An antibody Fv against antibiotic biosynthesis monooxygenase

The starting design is an antibody Fv that sits on a mostly helical patch of antibiotic biosynthesis monooxygenase from an Actinomycetes bacterium, reaching a neighboring strand. All structures here are computed, so every effect on binding is a prediction, not a measurement.

Target: MIVISGRMRFDPAHRDHALAEIAPVVAATATEEGNVHYRYYADLEDPNVLLLFEEWRDDEALQAHFAQPYVLSFLEQLPTLGMVEASVHRYDVSTKSLMG

Starting design: VH: QVQLQQSGPGLVKPSGTLSLTCAVSGASVSWFSYWSWVRQSPGRGLEWIGGIGFFGMTNYSPSLKSRVTMSVDQPKNQFSLHLTSVTAADTAVYYCARLGARSSYWGQGTLVTVSS VL: DIQLTQSPSSLSVSVGDRVTITCRASQAIGNQLAWYQQKPGKAPKLLLYAASNLQSGVPSRFSGSGSGTDFTLTISSLQPEDFATYYCQHFSLEIFFGGGTKVEIK

Structure prediction before any mutation:
């Protein structure tokens, strides 16, 4: 299983536009066969910071996601949507266990 | 304005390594842009060599991937191409480019000749 | 792996002619096809993206159509500045160019 953890800061003037562009990407990603989880969350202390948490069945599923036209178009647009800071990490997960 | 400026030697000996660098201004070399190298020779037209950028992922042309590496130097805001074991068939004009679904920005081009 | 086959490889045409260039993908690519123009000694210039959308500043005599595997670039009335080589291009994780179509004046 693959986990993607992202933290992105948006300039306040563009935040609402960025959210509008993010919404259809989240909806479309949820229909992908290999997607286990894909959601954006707002930081509790800074609403201009968004956290992205993704779970993918395997590397093939993640590669199929990056090949989607709506993903490629969205990634190309991100700098023009006011994204001023980003860090994204990939985790190769051997075990996922429920704790609660 | 995004601008791409290429540098590197225009002459490489057979069996050597072709090395080119692209300096970017007007934008940061970031994970959300796709930074590519493309070459062109009279007999081959435009040939995409490879790209780097989407979350640091590298993708190379299947025909070249055994001989190609690409890298990013974020402090210098540059990305580079290395093509090993070159032959006369690798003689071409080499372009760096920021290629996207809806836009493209290109360097000035560098003629690289593979000759003794 | 996607192969793009352009036809024809070259055209000899007169100013005012309607020019049609085709590009066929080896598998369905939706509308993820772009058209580039390249003049001698210059880098390629993006003309159309997503099969049919004109880039800003591109004259309206250029148009594109198609989806799936078959795509067409049309120049409705060729102008002297339209002498160039035209390439189709598919943008995904890997990028593929067609073999090119050289448009020459008769």
């Amino acid at each position: 299983m693959i986990v993607i953890s992202g933290r992105m800061r948006f300039d306040p003037a563009h935040r609402d536009h960025a959210l509008a562009e993010i919404a259809p990407v989240v909806a479309a990603t949820a229909t992908e066969e290999g997607n286990v989880h894909y959601r954006y969350y707002a930081d509790l202390e800074d609403p201009n910071v968004l956290l992205l948490f993704e779970e993918w069945r395997d590397d093939e599923a993640l590669q199929a996601h990056f090949a989607q036209p709506y993903v490629l178009s969205f990634l190309e647009q991100l700098p023009t949507l006011g994204m001023v800071e980003a860090s994204v990490h990939r985790y190769d997960v051997s075990t996922k266990s429920l704790m609660g | 304005q995004v601008q791409l400026q290429q540098s590197g030697p225009g002459l490489v000996k057979p069996s050597g390594t072709l090395s080119l660098t692209c300096a970017v201004s007007g934008a940061s070399v970031s994970w959300f842009s796709y930074w590519s190298w493309v070459r062109q020779s009279p007999g081959r037209g435009l040939e995409w060599i490879g790209g780097i950028g989407f979350f640091g992922m590298t993708n190379y042309s299947p025909s070249l991937k055994s001989r190609v590496t690409m890298s990013v130097d974020q402090p210098k805001n540059q990305f580079s191409l290395h093509l090993t074991s070159v032959t006369a068939a690798d003689t071409a004009v080499y372009y760096c480019a920021r290629l996207g679904a809806r836009s493209s920005y290109w360097g000035q081009g560098t003629l690289v000749t593979v000759s003794s | 792996d996607i192969q793009l086959t352009q036809s024809p490889s070259s055209l000899s045409v007169s100013v005012g002619d309607r020019v049609t260039i085709t590009c066929r993908a080896s598998q369905a690519i939706g509308n993820q096809l772009a058209w580039y123009q390249q003049k001698p000694g210059k880098a390629p210039k993006l003309l159309l993206y997503a099969a049919s959308n004109l880039q800003s500043g591109v004259p309206s005599r250029f148009s594109g159509s198609g989806s799936g595997t078959d795509f067409t670039l049309t120049i409705s009335s060729l102008q002297p500045e339209d002498f160039a080589t035209y390439y189709c291009q598919h943008f995904s994780l890997e990028i593929f160019f067609g073999g090119g179509t050289k448009v020459e004046i008769k």

H: and L: mark the antibody's heavy and light chains, and unprefixed residues belong to the target. Numbering is sequential along each chain.

H:Trp31, H:Phe32, H:Phe54, H:Phe55 and H:Met57 cover a hydrophobic surface formed by Phe66, Leu72, Leu75, Leu78, Met83, Ala86 and Val88. The third heavy-chain binding loop, CDR-H3, hydrogen-bonds to Ser73 and Glu76, while the light chain rests against Phe66, Ala67, Pro69 and Leu72. Each trial makes swaps in the incumbent, the best design so far.

Trial 1. Q: H:Phe32 contacts Leu75, Leu78, Met83 and Ala86, H:Met57 meets Phe66, L:Phe91 meets Leu72, and L:Leu93 touches Phe66 and Ala67. How do H:phenylalanine 32 to methionine, H:methionine 57 to phenylalanine, L:phenylalanine 91 to leucine and L:leucine 93 to isoleucine look for binding? A: Poor; predicted binding deteriorates, and the incumbent stays. The variant has no reliable placement. All four positions remain hydrophobic, which suggests that shape matters too.

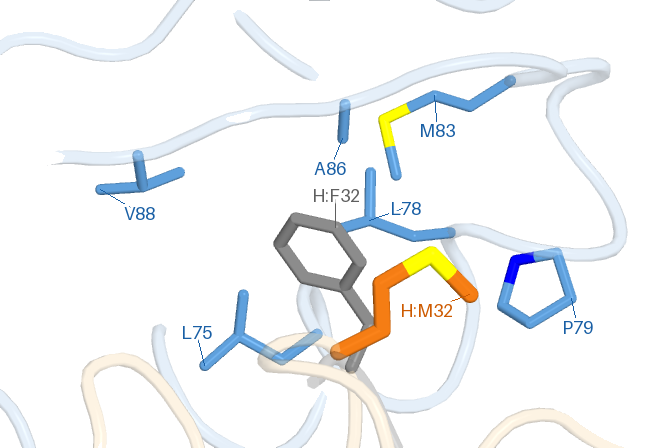
H:phenylalanine 32 to methionine near Leu75, Leu78 and Met83, with the old side chain gray, the new one orange and target residues blue. Each close-up shows one of several predicted models, with close polar atoms joined by dashes; only those that persist from model to model count as bonds in the text.

Trial 2. Q: H:Gly100, in CDR-H3, only grazes Glu76. H:glycine 100 to alanine: good idea or bad idea for binding? A: Bad idea; modeled binding drops, and the swap is discarded. The pose becomes uncertain. The loop may need a backbone shape that glycine adopts most easily, or lack room for a methyl group.

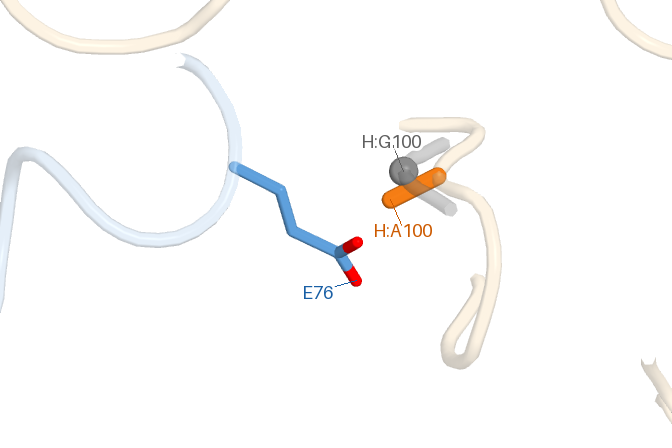
H:glycine 100 to alanine beside Glu76.

Trial 3. Q: H:Phe55 touches Phe66 and Val88, and L:Leu93 touches Phe66 and Ala67. The backbones of H:Ala101 and H:Arg102 hydrogen-bond to Glu76, and the arginine also bonds to Ser73. Can H:phenylalanine 55 to glycine, H:alanine 101 to threonine, H:arginine 102 to histidine and L:leucine 93 to phenylalanine be regarded as beneficial? A: No, the set is predicted to be detrimental and is dropped. No dependable pose emerges. Losing the H:Phe55 ring could cost packing, but its effect is not isolated.

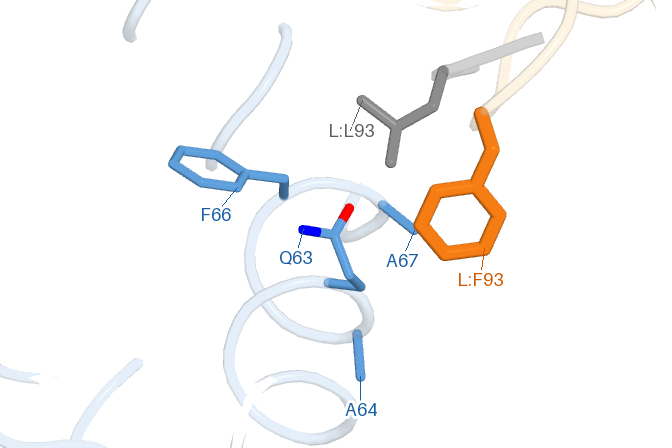
L:leucine 93 to phenylalanine, overlaid on the earlier pose near Phe66 and Ala67.

Trial 4. Q: H:Trp31 leans on Val88, H:Arg102 bonds to Ser73 and Glu76, H:Ser103 bonds twice to Glu76, and L:Leu93 meets Phe66 and Ala67. How would you describe the impact of H:tryptophan 31 to phenylalanine, H:arginine 102 to leucine, H:serine 103 to lysine and L:leucine 93 to tryptophan? A: Negative, by prediction, so the incumbent stands. The new contacts are uncertain. Lysine complements glutamate in charge, but may be a poor substitute for a short, well-placed hydroxyl.

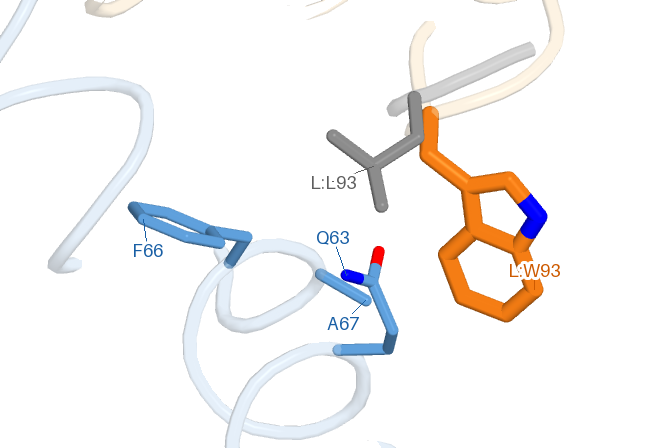
L:leucine 93 to tryptophan, overlaid on the earlier pose near Gln63, Phe66 and Ala67.

Trial 5. Q: H:Ala101 bonds to Glu76 through its backbone. Is binding better after H:alanine 101 to glycine, or not? A: Not. It is computed to be worse, and alanine stays. The variant cannot be placed with confidence. Glycine could form the same bond, but may loosen the loop that presents it.

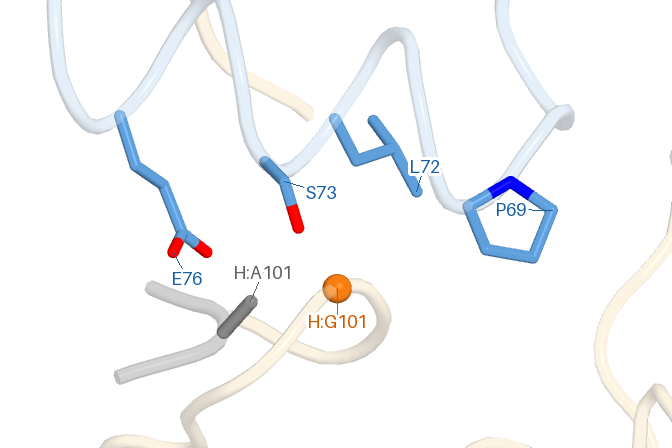
H:alanine 101 to glycine near Pro69, Ser73 and Glu76.

Trial 6. Q: H:Trp31 meets Val88, H:Met57 meets Phe66, H:Gly100 brushes Glu76, and H:Ala101 bonds to it. How do H:tryptophan 31 to leucine, H:methionine 57 to serine, H:glycine 100 to asparagine and H:alanine 101 to histidine look for binding? A: Poor; expected binding weakens, and none is kept. There is no trustworthy pose to inspect, though replacing the glycine and shrinking two hydrophobic side chains are plausible costs.

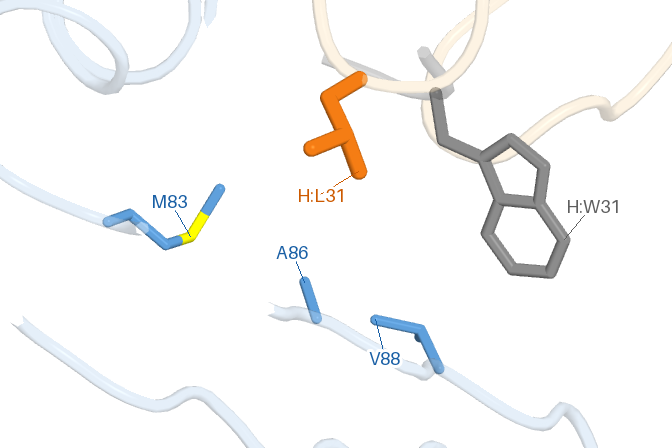
H:tryptophan 31 to leucine near Met83, Ala86 and Val88.

Trial 7. Q: H:Ala101 offers the target just its backbone bond to Glu76. H:alanine 101 to tyrosine: good idea or bad idea? A: Good idea; predicted affinity rises, and this becomes the incumbent. H:Tyr101 keeps the bond and lies against Pro69 and Ser73. Its broad ring probably covers helix surface that a methyl group cannot reach.

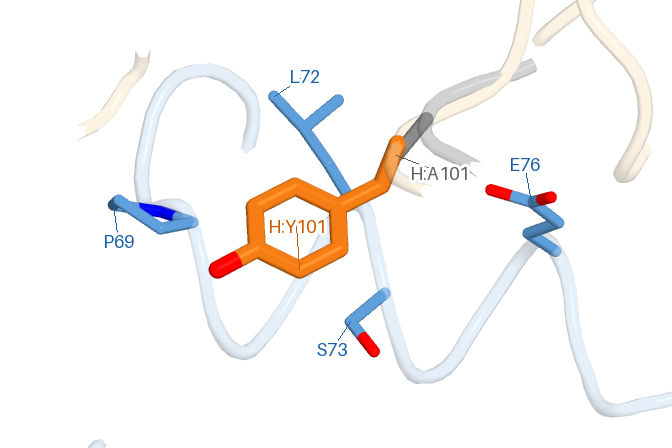
H:alanine 101 to tyrosine near Pro69, Ser73 and Glu76.

Trial 8. Q: H:Phe32 now contacts Leu78, Met83 and Ala86, and H:Phe54 covers Leu72 and Leu75. H:Tyr101 engages Pro69, Ser73 and Glu76, while L:Leu93 meets Phe66 and Ala67. Can H:phenylalanine 32 to valine, H:phenylalanine 54 to tyrosine, H:tyrosine 101 to isoleucine and L:leucine 93 to glutamate be regarded as beneficial? A: No, they are predicted to be highly detrimental and are rejected. The pose is unresolved. Removing two rings and putting a charge beside nonpolar residues could each contribute.

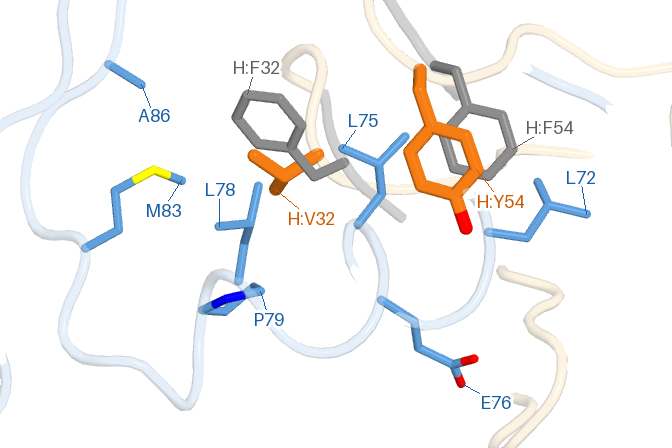
H:phenylalanine 32 to valine and H:phenylalanine 54 to tyrosine near Leu75, Leu78 and Met83.

Trial 9. Q: L:Ser92 skims Ala67 and Leu72. How would you describe the impact of L:serine 92 to threonine? A: Negligible in the prediction, so the incumbent remains. Threonine touches the same pair just as lightly, while H:Tyr101 gains contact with Leu72. The added methyl group seems to bury too little surface to matter.

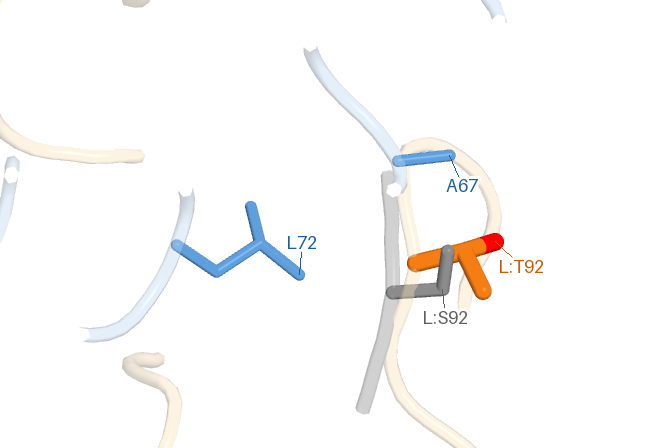
L:serine 92 to threonine near Ala67 and Leu72.

Trial 10. Q: H:Gly100 lies just within reach of negatively charged Glu76. Is binding better after H:glycine 100 to lysine, or not? A: Not. Modeled binding is far worse, and glycine stays. No convincing pose supports a salt bridge. As with alanine, crowding or backbone strain may be responsible.

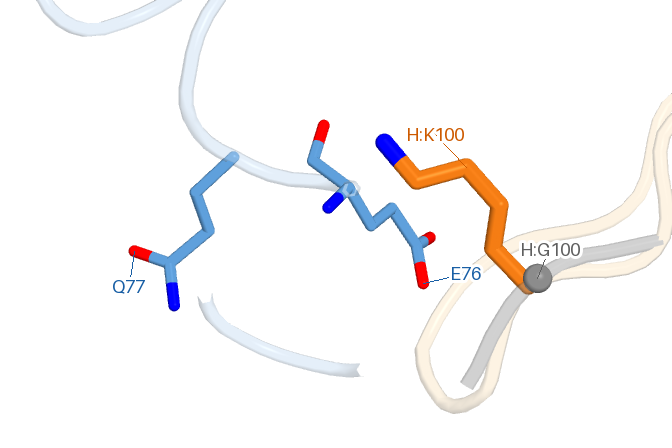
H:glycine 100 to lysine, overlaid on the earlier pose near Glu76 and Gln77.

Trial 11. Q: H:Phe32 contacts Leu78, Met83 and Ala86, H:Phe54 covers Leu72 and Leu75, H:Gly56 has no consistent partner, and L:Ser92 skims Ala67 and Leu72. How do H:phenylalanine 32 to methionine, H:phenylalanine 54 to tyrosine, H:glycine 56 to aspartate and L:serine 92 to threonine look for binding? A: Very promising: predicted binding improves greatly, and all four carry forward. H:Met32 nestles against Leu78, Pro79 and Met83, H:Tyr54 keeps only Leu75, L:Thr92 settles on Ala67, and H:Asp56 makes no lasting contact. Elsewhere, H:Trp31 gains Met83, H:Tyr101 gains Leu72, and L:Gln32 hydrogen-bonds to the Ala67 backbone, while H:Phe55 loses Phe66. Flexible methionine may help the interface resettle, but no single swap earns the credit: the methionine and tyrosine each appear in an earlier losing set, and the threonine alone is neutral.

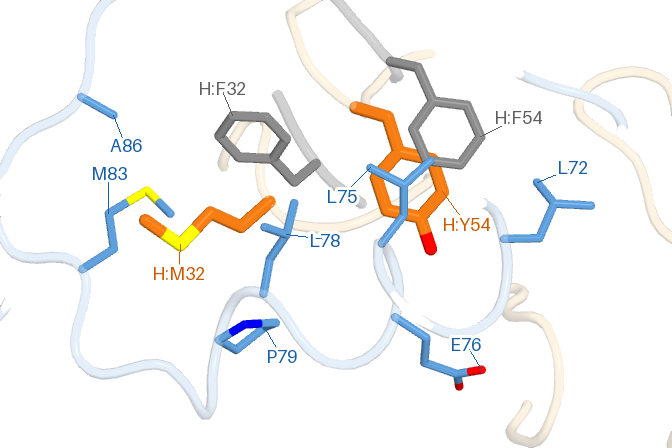
H:phenylalanine 32 to methionine and H:phenylalanine 54 to tyrosine near Leu75, Leu78, Pro79 and Met83.

Trial 12. Q: L:Thr92 rests on Ala67. L:threonine 92 to glutamine: good idea or bad idea? A: Bad idea; computed binding drops, and threonine stays. Glutamine reaches both Ala67 and Leu72, but H:Met32 loses Pro79. The longer polar side chain may gain local contact at the expense of fit elsewhere.

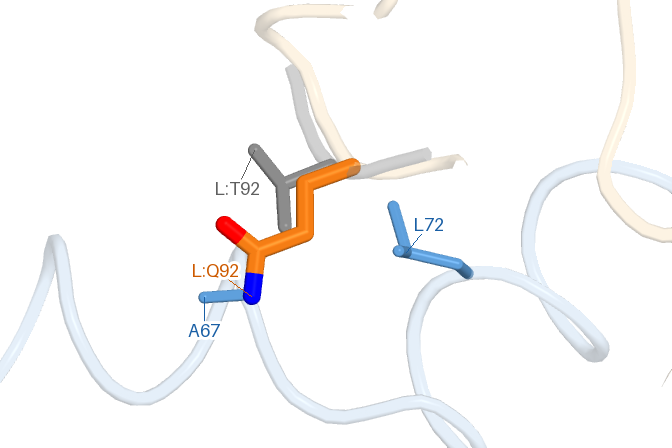
L:threonine 92 to glutamine near Ala67 and Leu72.

Trial 13. Q: H:Arg102 hydrogen-bonds to Ser73 and, through its backbone, to Glu76. Can H:arginine 102 to serine be regarded as beneficial? A: Yes, it is predicted to be beneficial and gives a new incumbent. H:Ser102 gives up Ser73, keeps the backbone bond and adds a side-chain bond to Glu76. A short hydroxyl probably holds the carboxylate with less loss of freedom than a long arginine pays to reach Ser73.

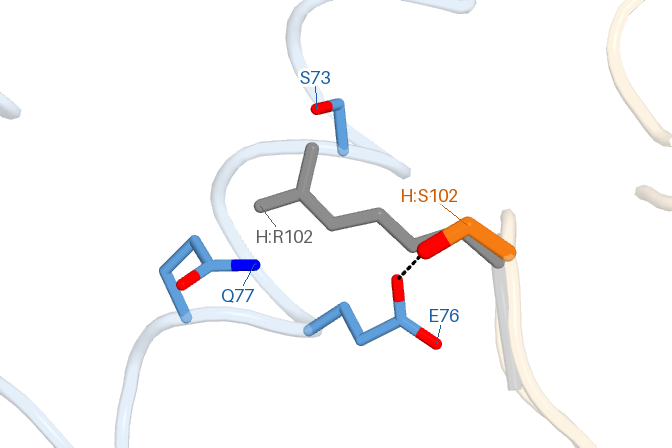
H:arginine 102 to serine near Ser73, Glu76 and Gln77.

Trial 14. Q: H:Gly100 grazes Glu76, while H:Tyr101 and H:Ser102 bond to it. The tyrosine also covers Pro69, Leu72 and Ser73, and L:Phe91 meets Leu72. How would you describe the impact of H:glycine 100 to threonine, H:tyrosine 101 to glutamate, H:serine 102 to valine and L:phenylalanine 91 to serine? A: Strongly negative, by prediction, and none is kept. H:Glu101 brings a like charge near Glu76, H:Val102 has no stable contact, and H:Ser103 loses its bonds to Glu76. H:Thr100 merely brushes Glu76, as L:Ser91 does Leu72. Repulsion, lost hydrogen bonds and thinner packing probably combine.

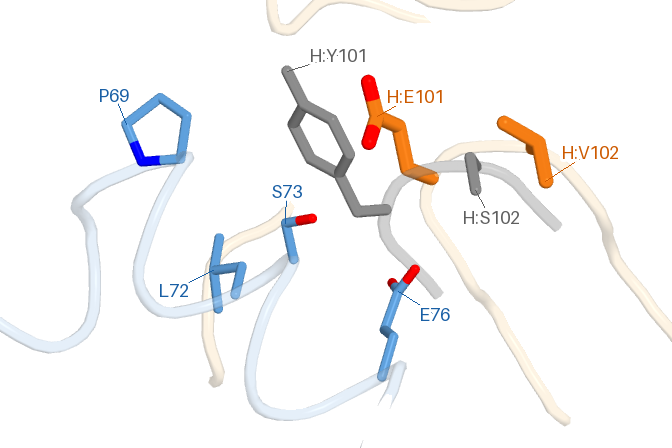
H:tyrosine 101 to glutamate and H:serine 102 to valine near Leu72, Ser73 and Glu76.

Trial 15. Q: H:Trp31 now touches Met83 and Ala86, H:Tyr54 meets Leu75, H:Gly100 grazes Glu76, and H:Tyr101 engages Pro69, Leu72, Ser73 and Glu76. Is binding better after H:tryptophan 31 to isoleucine, H:tyrosine 54 to asparagine, H:glycine 100 to asparagine and H:tyrosine 101 to leucine, or not? A: Not. It is expected to be far worse, so the incumbent holds. The placement is too doubtful to read, but losing three aromatic side chains and the glycine could harm both packing and loop shape.

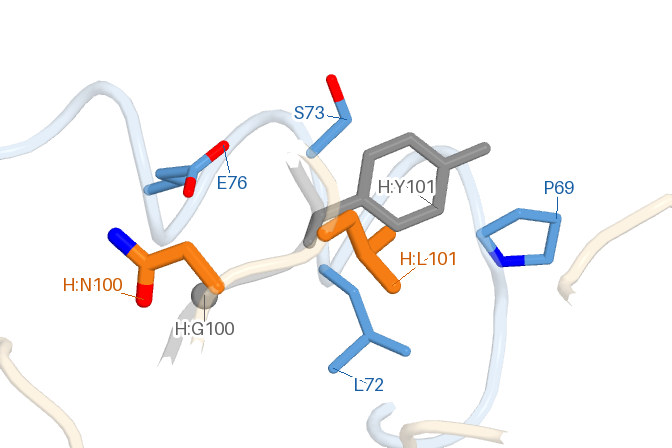
H:tyrosine 101 to leucine and H:glycine 100 to asparagine, overlaid on the earlier pose near Pro69, Ser73 and Glu76.

Trial 16. Q: H:Tyr54 meets Leu75, H:Met57 meets Phe66, and H:Tyr101 covers Pro69, Leu72 and Ser73 while joining H:Ser102 in bonding to Glu76. How do H:tyrosine 54 to phenylalanine, H:methionine 57 to leucine, H:tyrosine 101 to phenylalanine and H:serine 102 to arginine look for binding? A: Very poor; predicted binding deteriorates sharply, and the set is dropped. No reliable pose results. Undoing the favorable serine swap likely contributes, but the roles of the tyrosine hydroxyls and the methionine cannot be separated.

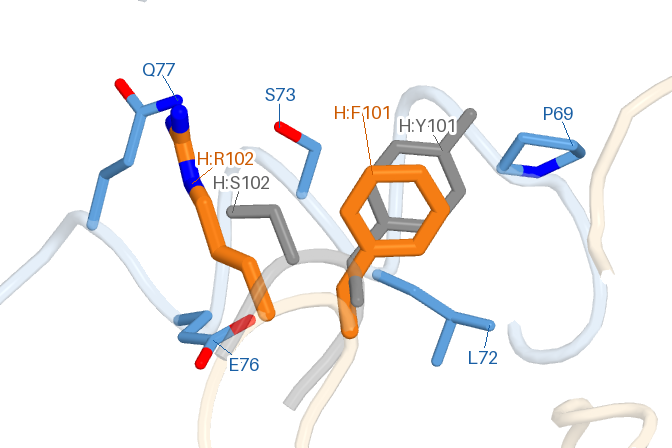
H:tyrosine 101 to phenylalanine and H:serine 102 to arginine near Pro69, Ser73 and Glu76.

Trial 17. Q: L:Phe91 presses against Leu72. L:phenylalanine 91 to tryptophan: good idea or bad idea? A: Bad idea; modeled binding drops steeply, and phenylalanine stays. Tryptophan still contacts Leu72, so the contacts do not explain the loss. Its larger ring might disturb neighboring loops.

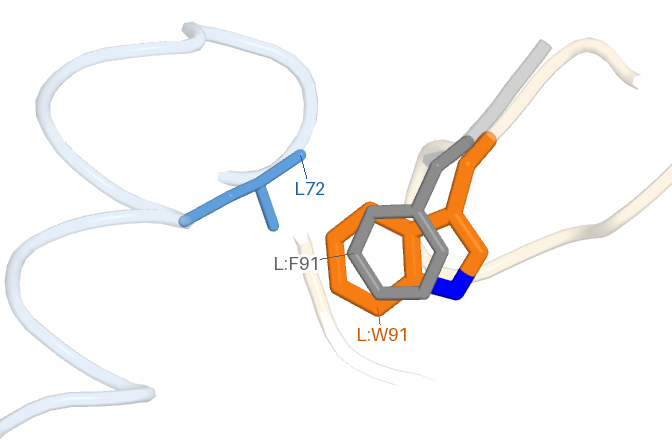
L:phenylalanine 91 to tryptophan beside Leu72.

The best design overall comes from trial 13 and differs from the start by H:Met32, H:Tyr54, H:Asp56, H:Tyr101, H:Ser102 and L:Thr92. Its predicted binding is far better than the starting design's, and its interface is modeled with moderate confidence.

Final design: VH: QVQLQQSGPGLVKPSGTLSLTCAVSGASVSWMSYWSWVRQSPGRGLEWIGGIGYFDMTNYSPSLKSRVTMSVDQPKNQFSLHLTSVTAADTAVYYCARLGYSSSYWGQGTLVTVSS VL: DIQLTQSPSSLSVSVGDRVTITCRASQAIGNQLAWYQQKPGKAPKLLLYAASNLQSGVPSRFSGSGSGTDFTLTISSLQPEDFATYYCQHFTLEIFFGGGTKVEIK

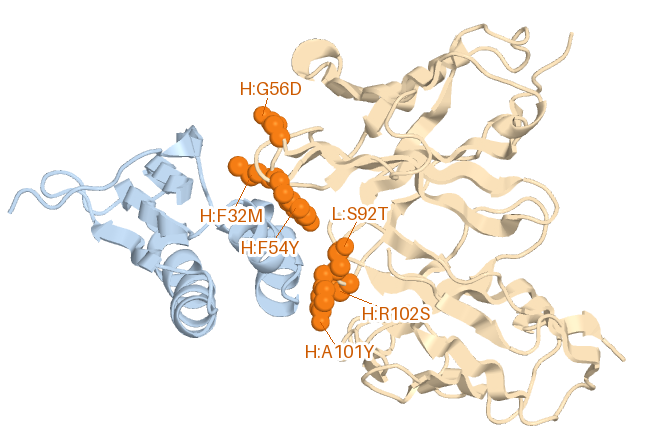
The final complex, with the target pale blue, the binder pale orange and side chains that differ from the start as orange spheres.

What does this target want from a binder? The predictions favor a CDR-H3 that surrounds Glu76 with hydrogen bonds, from the backbone of H:101 to H:103 and the small hydroxyls of H:Ser102 and H:Ser103. They also favor glycine at H:100 and a tyrosine at H:101 lying across Pro69, Leu72 and Ser73.

Around that center, they favor closely fitted hydrophobic packing: H:Trp31 and H:Met32 around Met83, H:Tyr54 on Leu75, H:Phe55 on Val88, H:Met57 and L:Leu93 on Phe66, and L:Phe91 on Leu72. Most of these preferences rest on combined swaps and are less certain. L:Gln32 adds a polar link to the Ala67 backbone.

Single swaps predict penalties for alanine or lysine at H:100, glycine at H:101, tryptophan at L:91 and glutamine at L:92. More tentatively, the combined swaps argue against placing negative charge beside Glu76 or stripping several aromatic rings from the interface.